# Fitting a nanobody to retinoic acid receptor responder protein 2

How can a binder cover a site where a strand edge, nonpolar side chains and charged groups lie close together, while replacing the hydrogen bonds they lose to water? That is the problem posed by retinoic acid receptor responder protein 2 from Elopomorpha. All structures and binding outcomes here are computed, not measured.

Target sequence: MSCQLLFLLLTVGACVSSTEGRRSYDQLPDRYKKGVDLAREHLLLYGSFPYHLLFVKSLNASAVETGFGGKYIYHNFDLKATTCSNDTVDPDPKRCPFRDDRTLINCAVCYKIFSGKVQKVPMPYVTCAHKPFVTQEQADKRFAQCTKMFERASAYIRTLLQQLFGANSTLAADHAGSQD

Starting nanobody: QVQLQESGGGLVQAGGSLRLSCAASGRTFSDYSFGWFRQAPGKEREFVATIRSGGGKTYYTDSVKGRFTISRDNAKNTVYLQMNSLKPDDTAVYYCAARNQLTTRIYDQDDYDYWGQGTQVTVSS

Predicted starting complex, target first:
């Protein structure tokens, strides 16, 4: 497809093949793969896309470990549309190359994982949008929602976040939208 | 960006019906999910109903299920809330809201980025 036009637009993710995206996905730690799988399932069920979307790359990922063997995960990543219809059961990247006529889909996910399993409580936060619609304000809101979810789920996690970010509203200052 | 304007509010007797409209201006109406929220005097704004982009799946707060119907007309760039069997407890300012993200937090007003000015609904007994 037209990588020359995409270079002129500085859309680096548009030149990544679906086979390279699959290799990147396979190299993710399992705790982050779970978030990609959640987002793809959510998009399949609710996002009106007639085609499969596959992983391109992570933009940001972090984990906060607890003293009880659990982890709270934040993962921000890009998906890209493929040529495969959404009724394909097992989209193979070699048979489902990326299409170049759609914007990237950017997702942010937050969840608790314990013993390799995503917990239903607190309910995972999954949000996806066409990448051009993700402003800095929206990115800040996404992170703030994750922080609120973790604070509501555990007083221990609130204390840990305060220790990691200091006594003042460092968590809120770094994520100003989260305080309301 | 989208701009929203509600209409259709007014005074109605208990047991009556009212249809609210939310006209959306701006591009890409079909990419947005829409919600109705309401705020009674002295109370917090609360979720009423939402309709997702795309397939238009709908969700309602329990107190309005079976009485209210949210719908959308993509040709007219308009969202509707049909309110039947109205009760005095439905008295509130009703707000239309929009978001362009697919999110698991469909009930949370913080996930809606665009808001109308509101329209008053008053249900008298």
């Amino acid at each position: 497809m037209s990588c020359q036009l995409l270079f002129l637009l500085l859309t680096v993710g548009a030149c990544v093949s679906s086979t390279e995206g699959r290799r990147s996905y396979d190299q993710l730690p399992d705790r982050y793969k779970k978030g990609v799988d959640l987002a793809r399932e959510h998009l399949l069920l609710y996002g009106s896309f007639p085609y499969h979307l596959l992983f391109v790359k992570s933009l940001n990922a972090s984990a906060v470990e607890t003293g009880f063997g659990g982890k709270y995960i934040y993962h921000n990543f890009d998906l890209k549309a493929t040529t495969c219809s959404n009724d394909t059961v097992d989209p193979d990247p070699k048979r489902c190359p990326f299409r170049d006529d759609r914007t990237l889909i950017n997702c942010a996910v937050c969840y608790k994982i314990f013993s390799g399993k995503v917990q239903k409580v607190p309910m995972p936060y999954v949000t996806c949008a066409h990448k051009p619609f993700v402003t800095q304000e929206q990115a800040d809101k996404r992170f703030a929602q994750c922080t609120k979810m973790f604070e509501r789920a555990s007083a221990y996690i609130r204390t840990l976040l305060q220790q990691l970010f200091g006594a003042n509203s460092t968590l809120a200052a770094d994520h100003a939208g989260s305080q309301d | 960006q989208v701009q929203l304007q509600e209409s259709g509010g007014g005074l109605v007797q208990a047991g009556g019906s009212l249809r609210l409209s939310c006209a959306a201006s701006g591009r890409t109406f079909s990419d947005y999910s829409f919600g109705w929220f309401r705020q009674a005097p002295g109370k917090e704004r609360e979720f009423v109903a939402t309709i997702r982009s795309g397939g238009g799946k709908t969700y309602y707060t329990d107190s309005v299920k079976g009485r209210f119907t949210i719908s959308r007309d993509n040709a007219k760039n308009t969202v509707y809330l049909q309110m039947n069997s109205l009760k005095p407890d439905d008295t509130a300012v009703y707000y239309c809201a929009a978001r362009n993200q697919l999110t698991t937090r469909i009930y949370d007003q913080d996930d809606y980025d665009y808001w109308g000015q509101g329209t008053q609904v008053t249900v008298s007994s």

Numbering is sequential along each chain, not by an antibody scheme. At the start, the binder's CDR3 loop pairs its backbone with target V126 and C128. Each mutant is made from, and compared with, the working design, meaning the best so far.

## The CDR3 stretch along the target strand

Problem: Binder Q101 hydrogen-bonds to target T127 and R142 and rests against A129 and Q138. What does Q101W do?

Solution: Predicted binding is weaker, so the starting design stays. Tryptophan lies against target T127, C128, A129, V134, Q138 and R142, but this wider coverage probably fails to repay the lost hydrogen bonds.

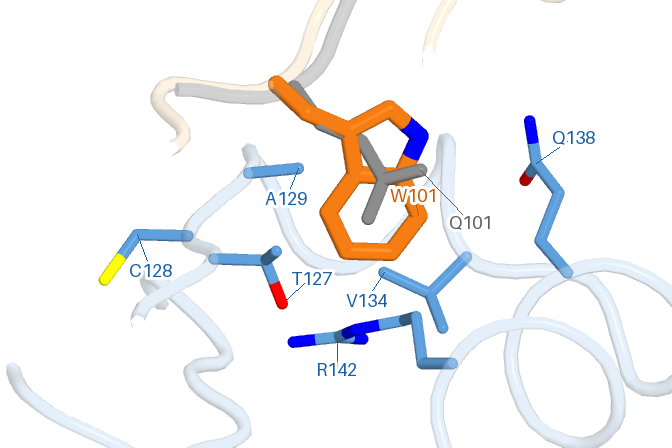
Q101W near target T127, A129, Q138 and R142, with the old side chain gray, the new one orange and target residues blue. The close-ups each come from a single predicted structure, whose polar contacts are dashed; the description keeps to bonds found in a majority of the models.

Problem: Binder N100 sits against target F133. How does N100D fare?

Solution: It scores far below the working design and is dropped. No reliable bound arrangement emerges, so the cause is uncertain, though a charge beside an aromatic ring may be costly to strip of water.

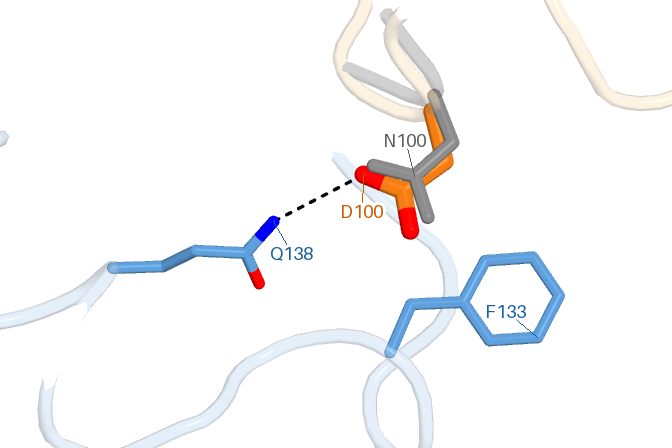
N100D beside target F133 and Q138.

Problem: Binder T104 touches target H42 and V126 and hydrogen-bonds to the backbone of P124 and V126. What follows from T104Y?

Solution: Predicted binding is greatly reduced, and threonine stays. The complex cannot be placed with confidence. Plausibly, tyrosine is too large for a position so close to the target strand.

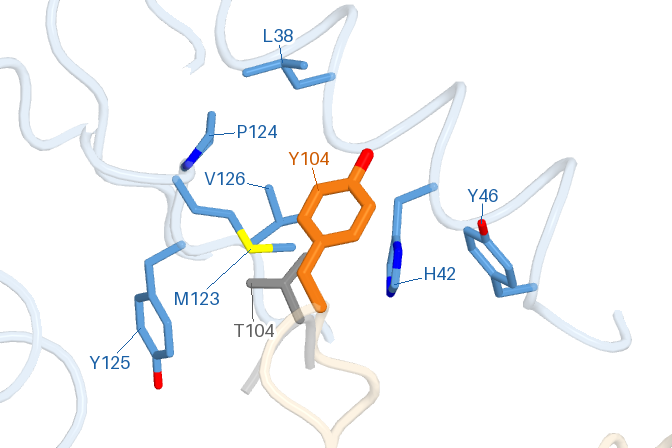
T104Y among target H42, Y46, P124 and V126.

## The surface between strand and charged helix

Problem: Binder Q101 hydrogen-bonds to target T127 and R142, while binder D111 only grazes Y125 and Q145. What happens with Q101W plus D111E?

Solution: The pair is predicted to bind better and becomes the working design. W101 again covers a broad patch, while E111 rests on target Y125 and hydrogen-bonds to it and Q145. Since Q101W alone scores lower, D111E makes the difference, probably because its extra methylene brings the carboxylate within reach.

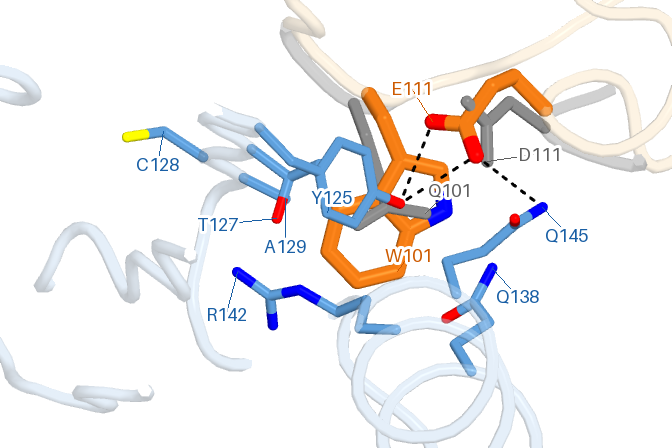
Q101W and D111E with target Y125, T127, R142 and Q145.

Problem: Binder E111 now hydrogen-bonds to target Y125 and Q145. What is the effect of E111S?

Solution: Predicted binding is much weaker, so glutamate remains. Serine makes no lasting target contact, and binder W101 loses touch with target V134. Like aspartate, serine appears too short.

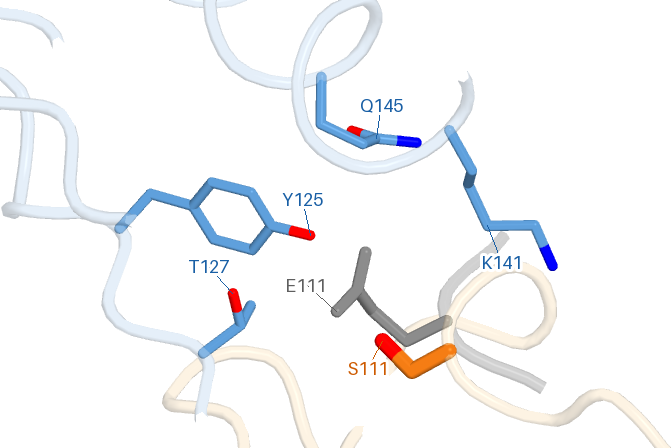
E111S near target Y125, T127, K141 and Q145.

Problem: Binder R99 has no stable target partner, while W101 covers target T127, A129, V134, Q138 and R142. How does R99G with W101E compare?

Solution: Predicted binding is essentially unchanged, and neither replacement is kept. G99 stays out of contact. E101 touches target A129, hydrogen-bonds to T127 and forms a salt bridge with R142. Polar bonds may offset the lost ring, although the two replacements are not tested separately.

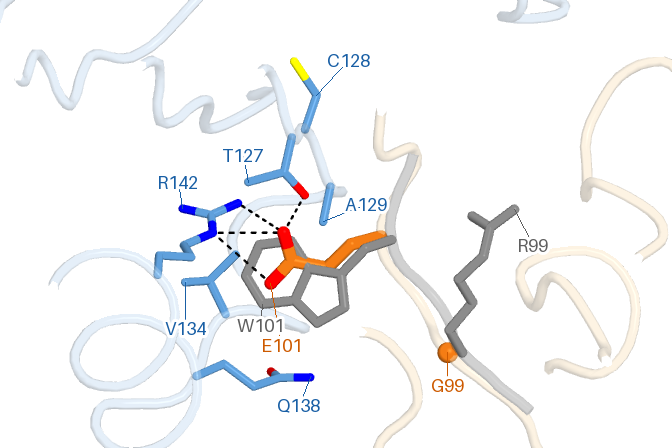
W101E and R99G with target T127, A129, Q138 and R142.

## The paired backbone and its flanks

Problem: Binder T104 hydrogen-bonds to the backbone of target P124 and V126, and binder D108 brushes Q145. What comes of T104S with D108E?

Solution: The mutant scores about level with the working design, which stays. Serine preserves the bonds, suggesting that a small hydroxyl side chain suffices. E108 finds no steady partner, and the links from binder D110 to target K148 and binder E111 to target Q145 disappear.

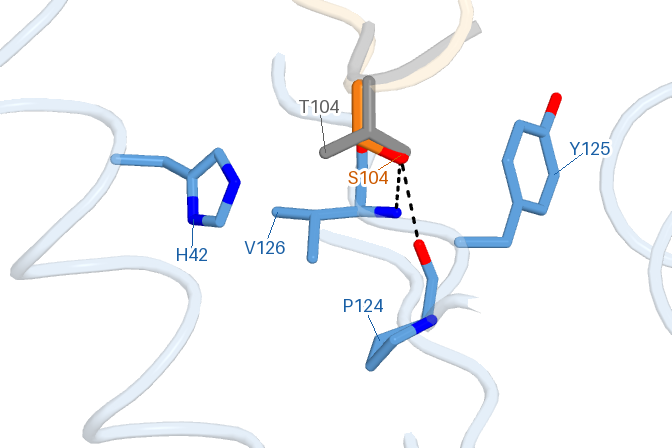
T104S beside target H42, P124, Y125 and V126.

Problem: Binder L102 meets target L43 and G47 and pairs its backbone with C128. Does L102I change anything?

Solution: Predicted binding is about the same, so leucine stays. Isoleucine keeps those contacts and adds target Y46 and F49, showing that touching more residues need not improve a prediction.

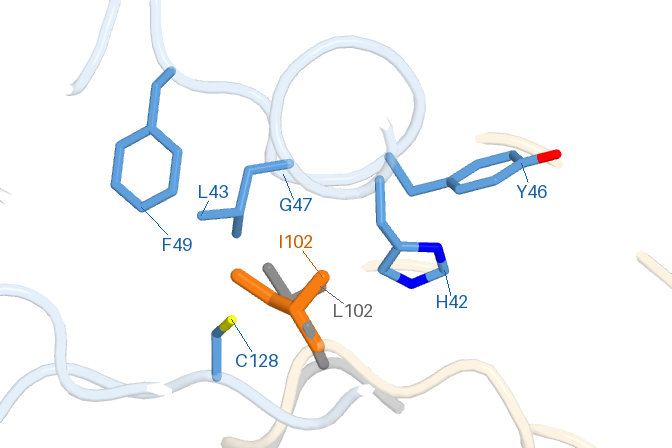
L102I among target L43, Y46, G47, F49 and C128.

Problem: Binder N100 lightly touches target A129, F133 and Q138, and binder D113 forms a salt bridge with K141. What do N100G and D113M do together?

Solution: They are expected to hurt binding and are set aside. G100 only skims target A129, while M113 leans on Q138 without the salt bridge. The lost charge pair or glycine's flexibility could be responsible.

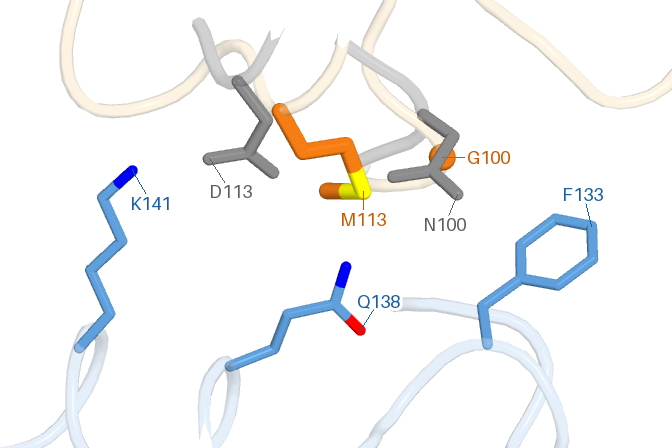
D113M and N100G near target F133, Q138 and K141.

## CDR1 and the middle of CDR3

Problem: Binder Y32 makes no consistent target contact, while L102 meets target L43, G47 and C128. How does Y32F with L102I fare?

Solution: Predicted binding is improved, and both replacements enter the working design. I102 again adds target Y46 and F49. Binder T103 gains contact with target T127, and binder E111 trades its Q145 bond for a salt bridge with R142. Because L102I alone is neutral, Y32F seems to matter, alone or with isoleucine. F32 has no steady contact, so its role is presumably indirect.

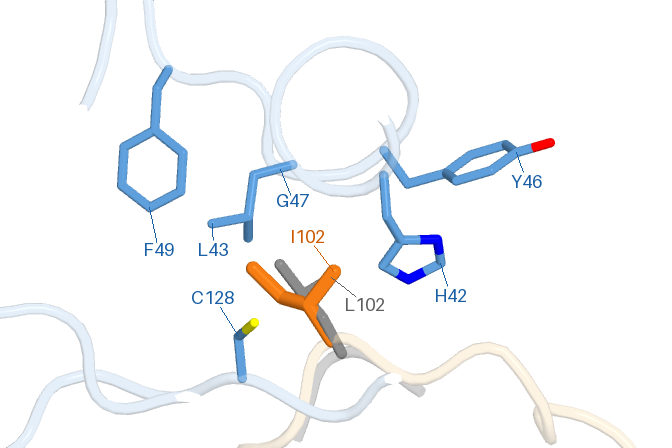
L102I with target H42, L43, Y46, G47 and F49.

Problem: Binder D31 lacks a steady target partner, while W101 spans target T127, C128, A129, V134, Q138 and R142. What results from D31T with W101P?

Solution: This mutant is predicted to bind worse and is discarded. T31 has no steady partner either, and P101 keeps only target A129. Proline's smaller surface and constrained backbone are plausible causes, though this pair alone cannot establish that.

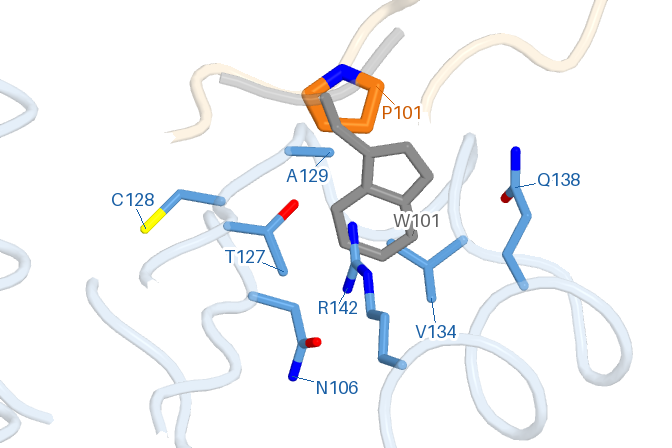
W101P near target T127, A129, V134, Q138 and R142.

Problem: Binder N100 skims target C128, A129, F133 and Q138, while binder T104 touches H42 and bonds to the backbone of P124 and V126. What about N100W with T104H?

Solution: Predicted binding is far weaker, and neither is adopted. W100 lies against target A129, F133 and Q138. H104 meets Y46, M123 and Y125 and still bonds to P124, but loses V126. Bulk at binder position 104 may disrupt strand pairing, consistent with T104Y, although N100W may contribute.

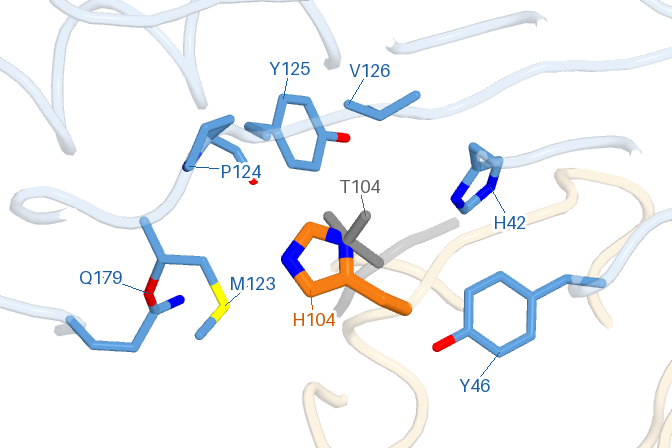
T104H among target Y46, M123, P124, Y125 and V126.

Problem: Binder I102 nestles against target L43, Y46, G47 and F49, while binder E111 engages Y125 and R142. How does I102E with E111S compare?

Solution: It scores below the working design, which is retained. E102 keeps its backbone bond to target C128, but otherwise touches only L43, and S111 falls out of contact. Both losses could matter, and since E111S alone scores far lower in an earlier design, the share due to I102E is unclear.

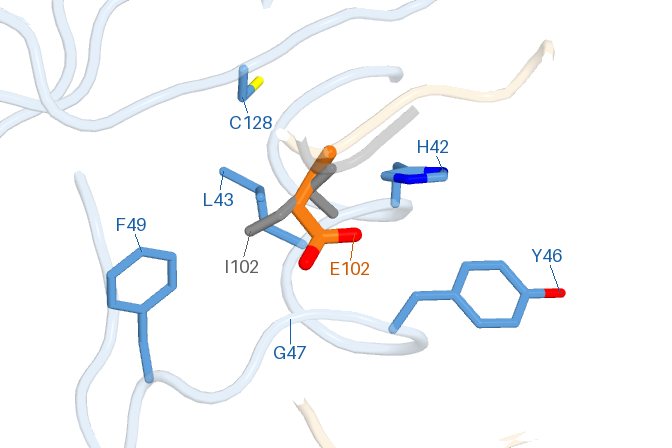
I102E beside target L43, Y46, G47, F49 and C128.

Problem: Binder D31 has no persistent contact with the target. What does D31T do alone?

Solution: Predicted binding is stronger, and the replacement is carried forward. T31 has no steady contact, so its own contacts do not explain the gain. Hydrogen bonds appear elsewhere, from the binder's I102 backbone to target H42, binder E111 to target T127, and binder Y114 to target Q138, perhaps through loop adjustment. This result also points to proline as the liability in the D31T and W101P pair.

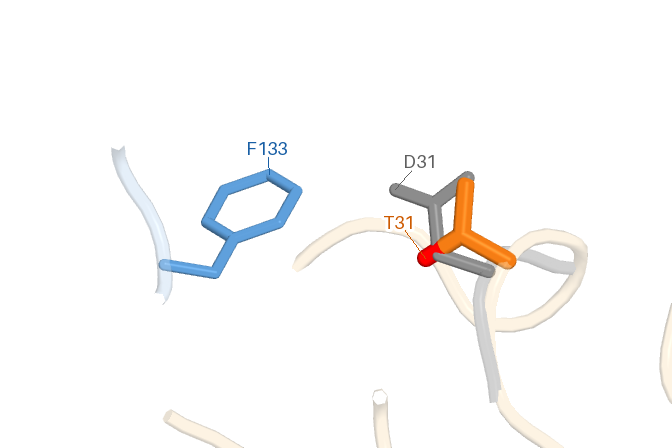
D31T with target F133.

## CDR3 side chains facing the helices

Problem: Binder W101 covers the patch around target A129, V134 and R142, while binder I102 meets L43, Y46, G47 and F49. What is the effect of W101E with I102L?

Solution: Predicted binding is reduced, so the working design stands. L102 rests on target H42, L43 and Y46. E101 hydrogen-bonds to T127 and Q138 and forms a salt bridge with R142, while binder E111 loses T127 and R142. The glutamates may compete for partners here, though W101E appears in an earlier neutral pair and is not isolated.

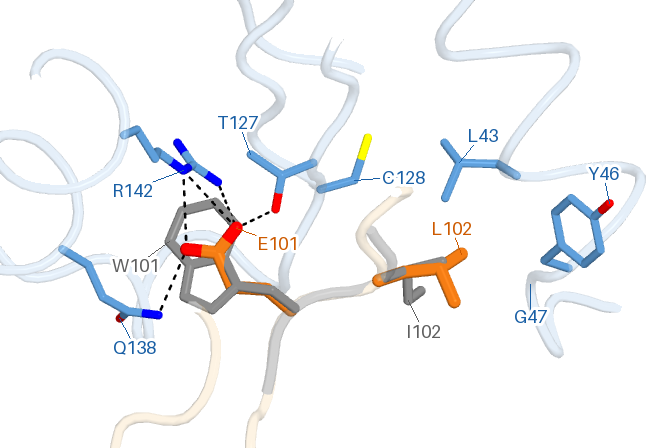
I102L and W101E with target L43, Y46, T127, Q138 and R142.

Problem: Binder E111 hydrogen-bonds to target Y125 and T127 and pairs its charge with R142. How does E111Y fare?

Solution: It is predicted to bind far worse and is rejected. No dependable complex is available to inspect, but tyrosine removes the charge and adds bulk where a long, flexible acid seems to fit.

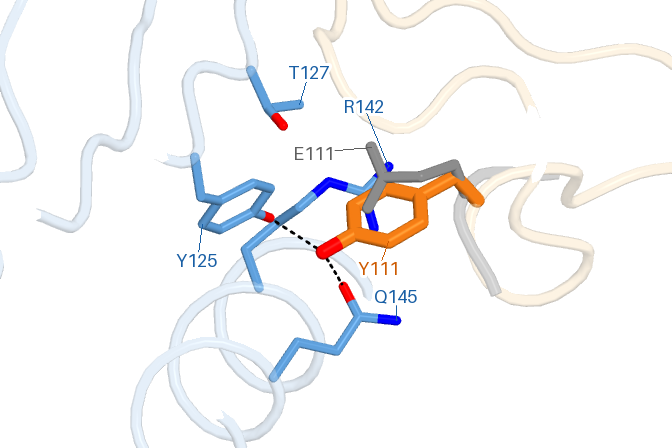
E111Y near target Y125, T127, R142 and Q145.

## The whole interface

The best design overall carries D31T, Y32F, Q101W, L102I and D111E. Its interface is confidently modelled, and its predicted binding is far stronger than that of the starting nanobody.

Final sequence: QVQLQESGGGLVQAGGSLRLSCAASGRTFSTFSFGWFRQAPGKEREFVATIRSGGGKTYYTDSVKGRFTISRDNAKNTVYLQMNSLKPDDTAVYYCAARNWITTRIYDQDEYDYWGQGTQVTVSS

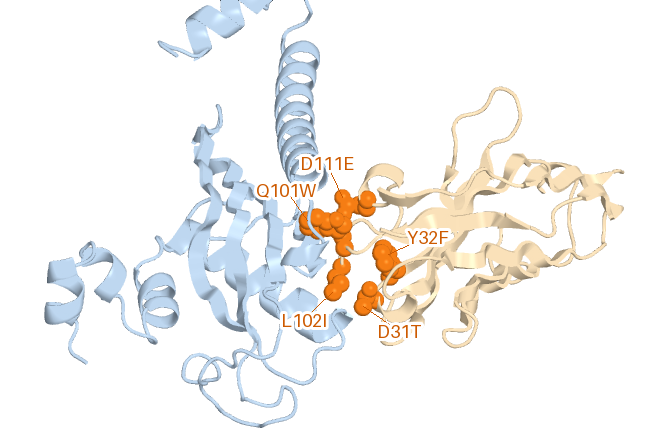
The final complex, with the target pale blue, the binder pale orange and side chains that differ from the start as orange spheres.

The predictions favor a CDR3 whose backbone at positions 102 and 104 pairs with target C128 and V126. Position 104 suits a small hydroxyl side chain, threonine or serine, and 102 suits a branched nonpolar one facing target L43 and Y46. Glutamate is preferred at 111, where it reaches target Y125, T127 and R142. Tryptophan works at 101 alongside that glutamate, and aspartate at 113 complements target K141 and R142. In CDR1, T31 and F32 appear to help indirectly.

The predictions disfavor rings at binder position 104, aspartate at 100, proline at 101, and short or aromatic side chains at 111.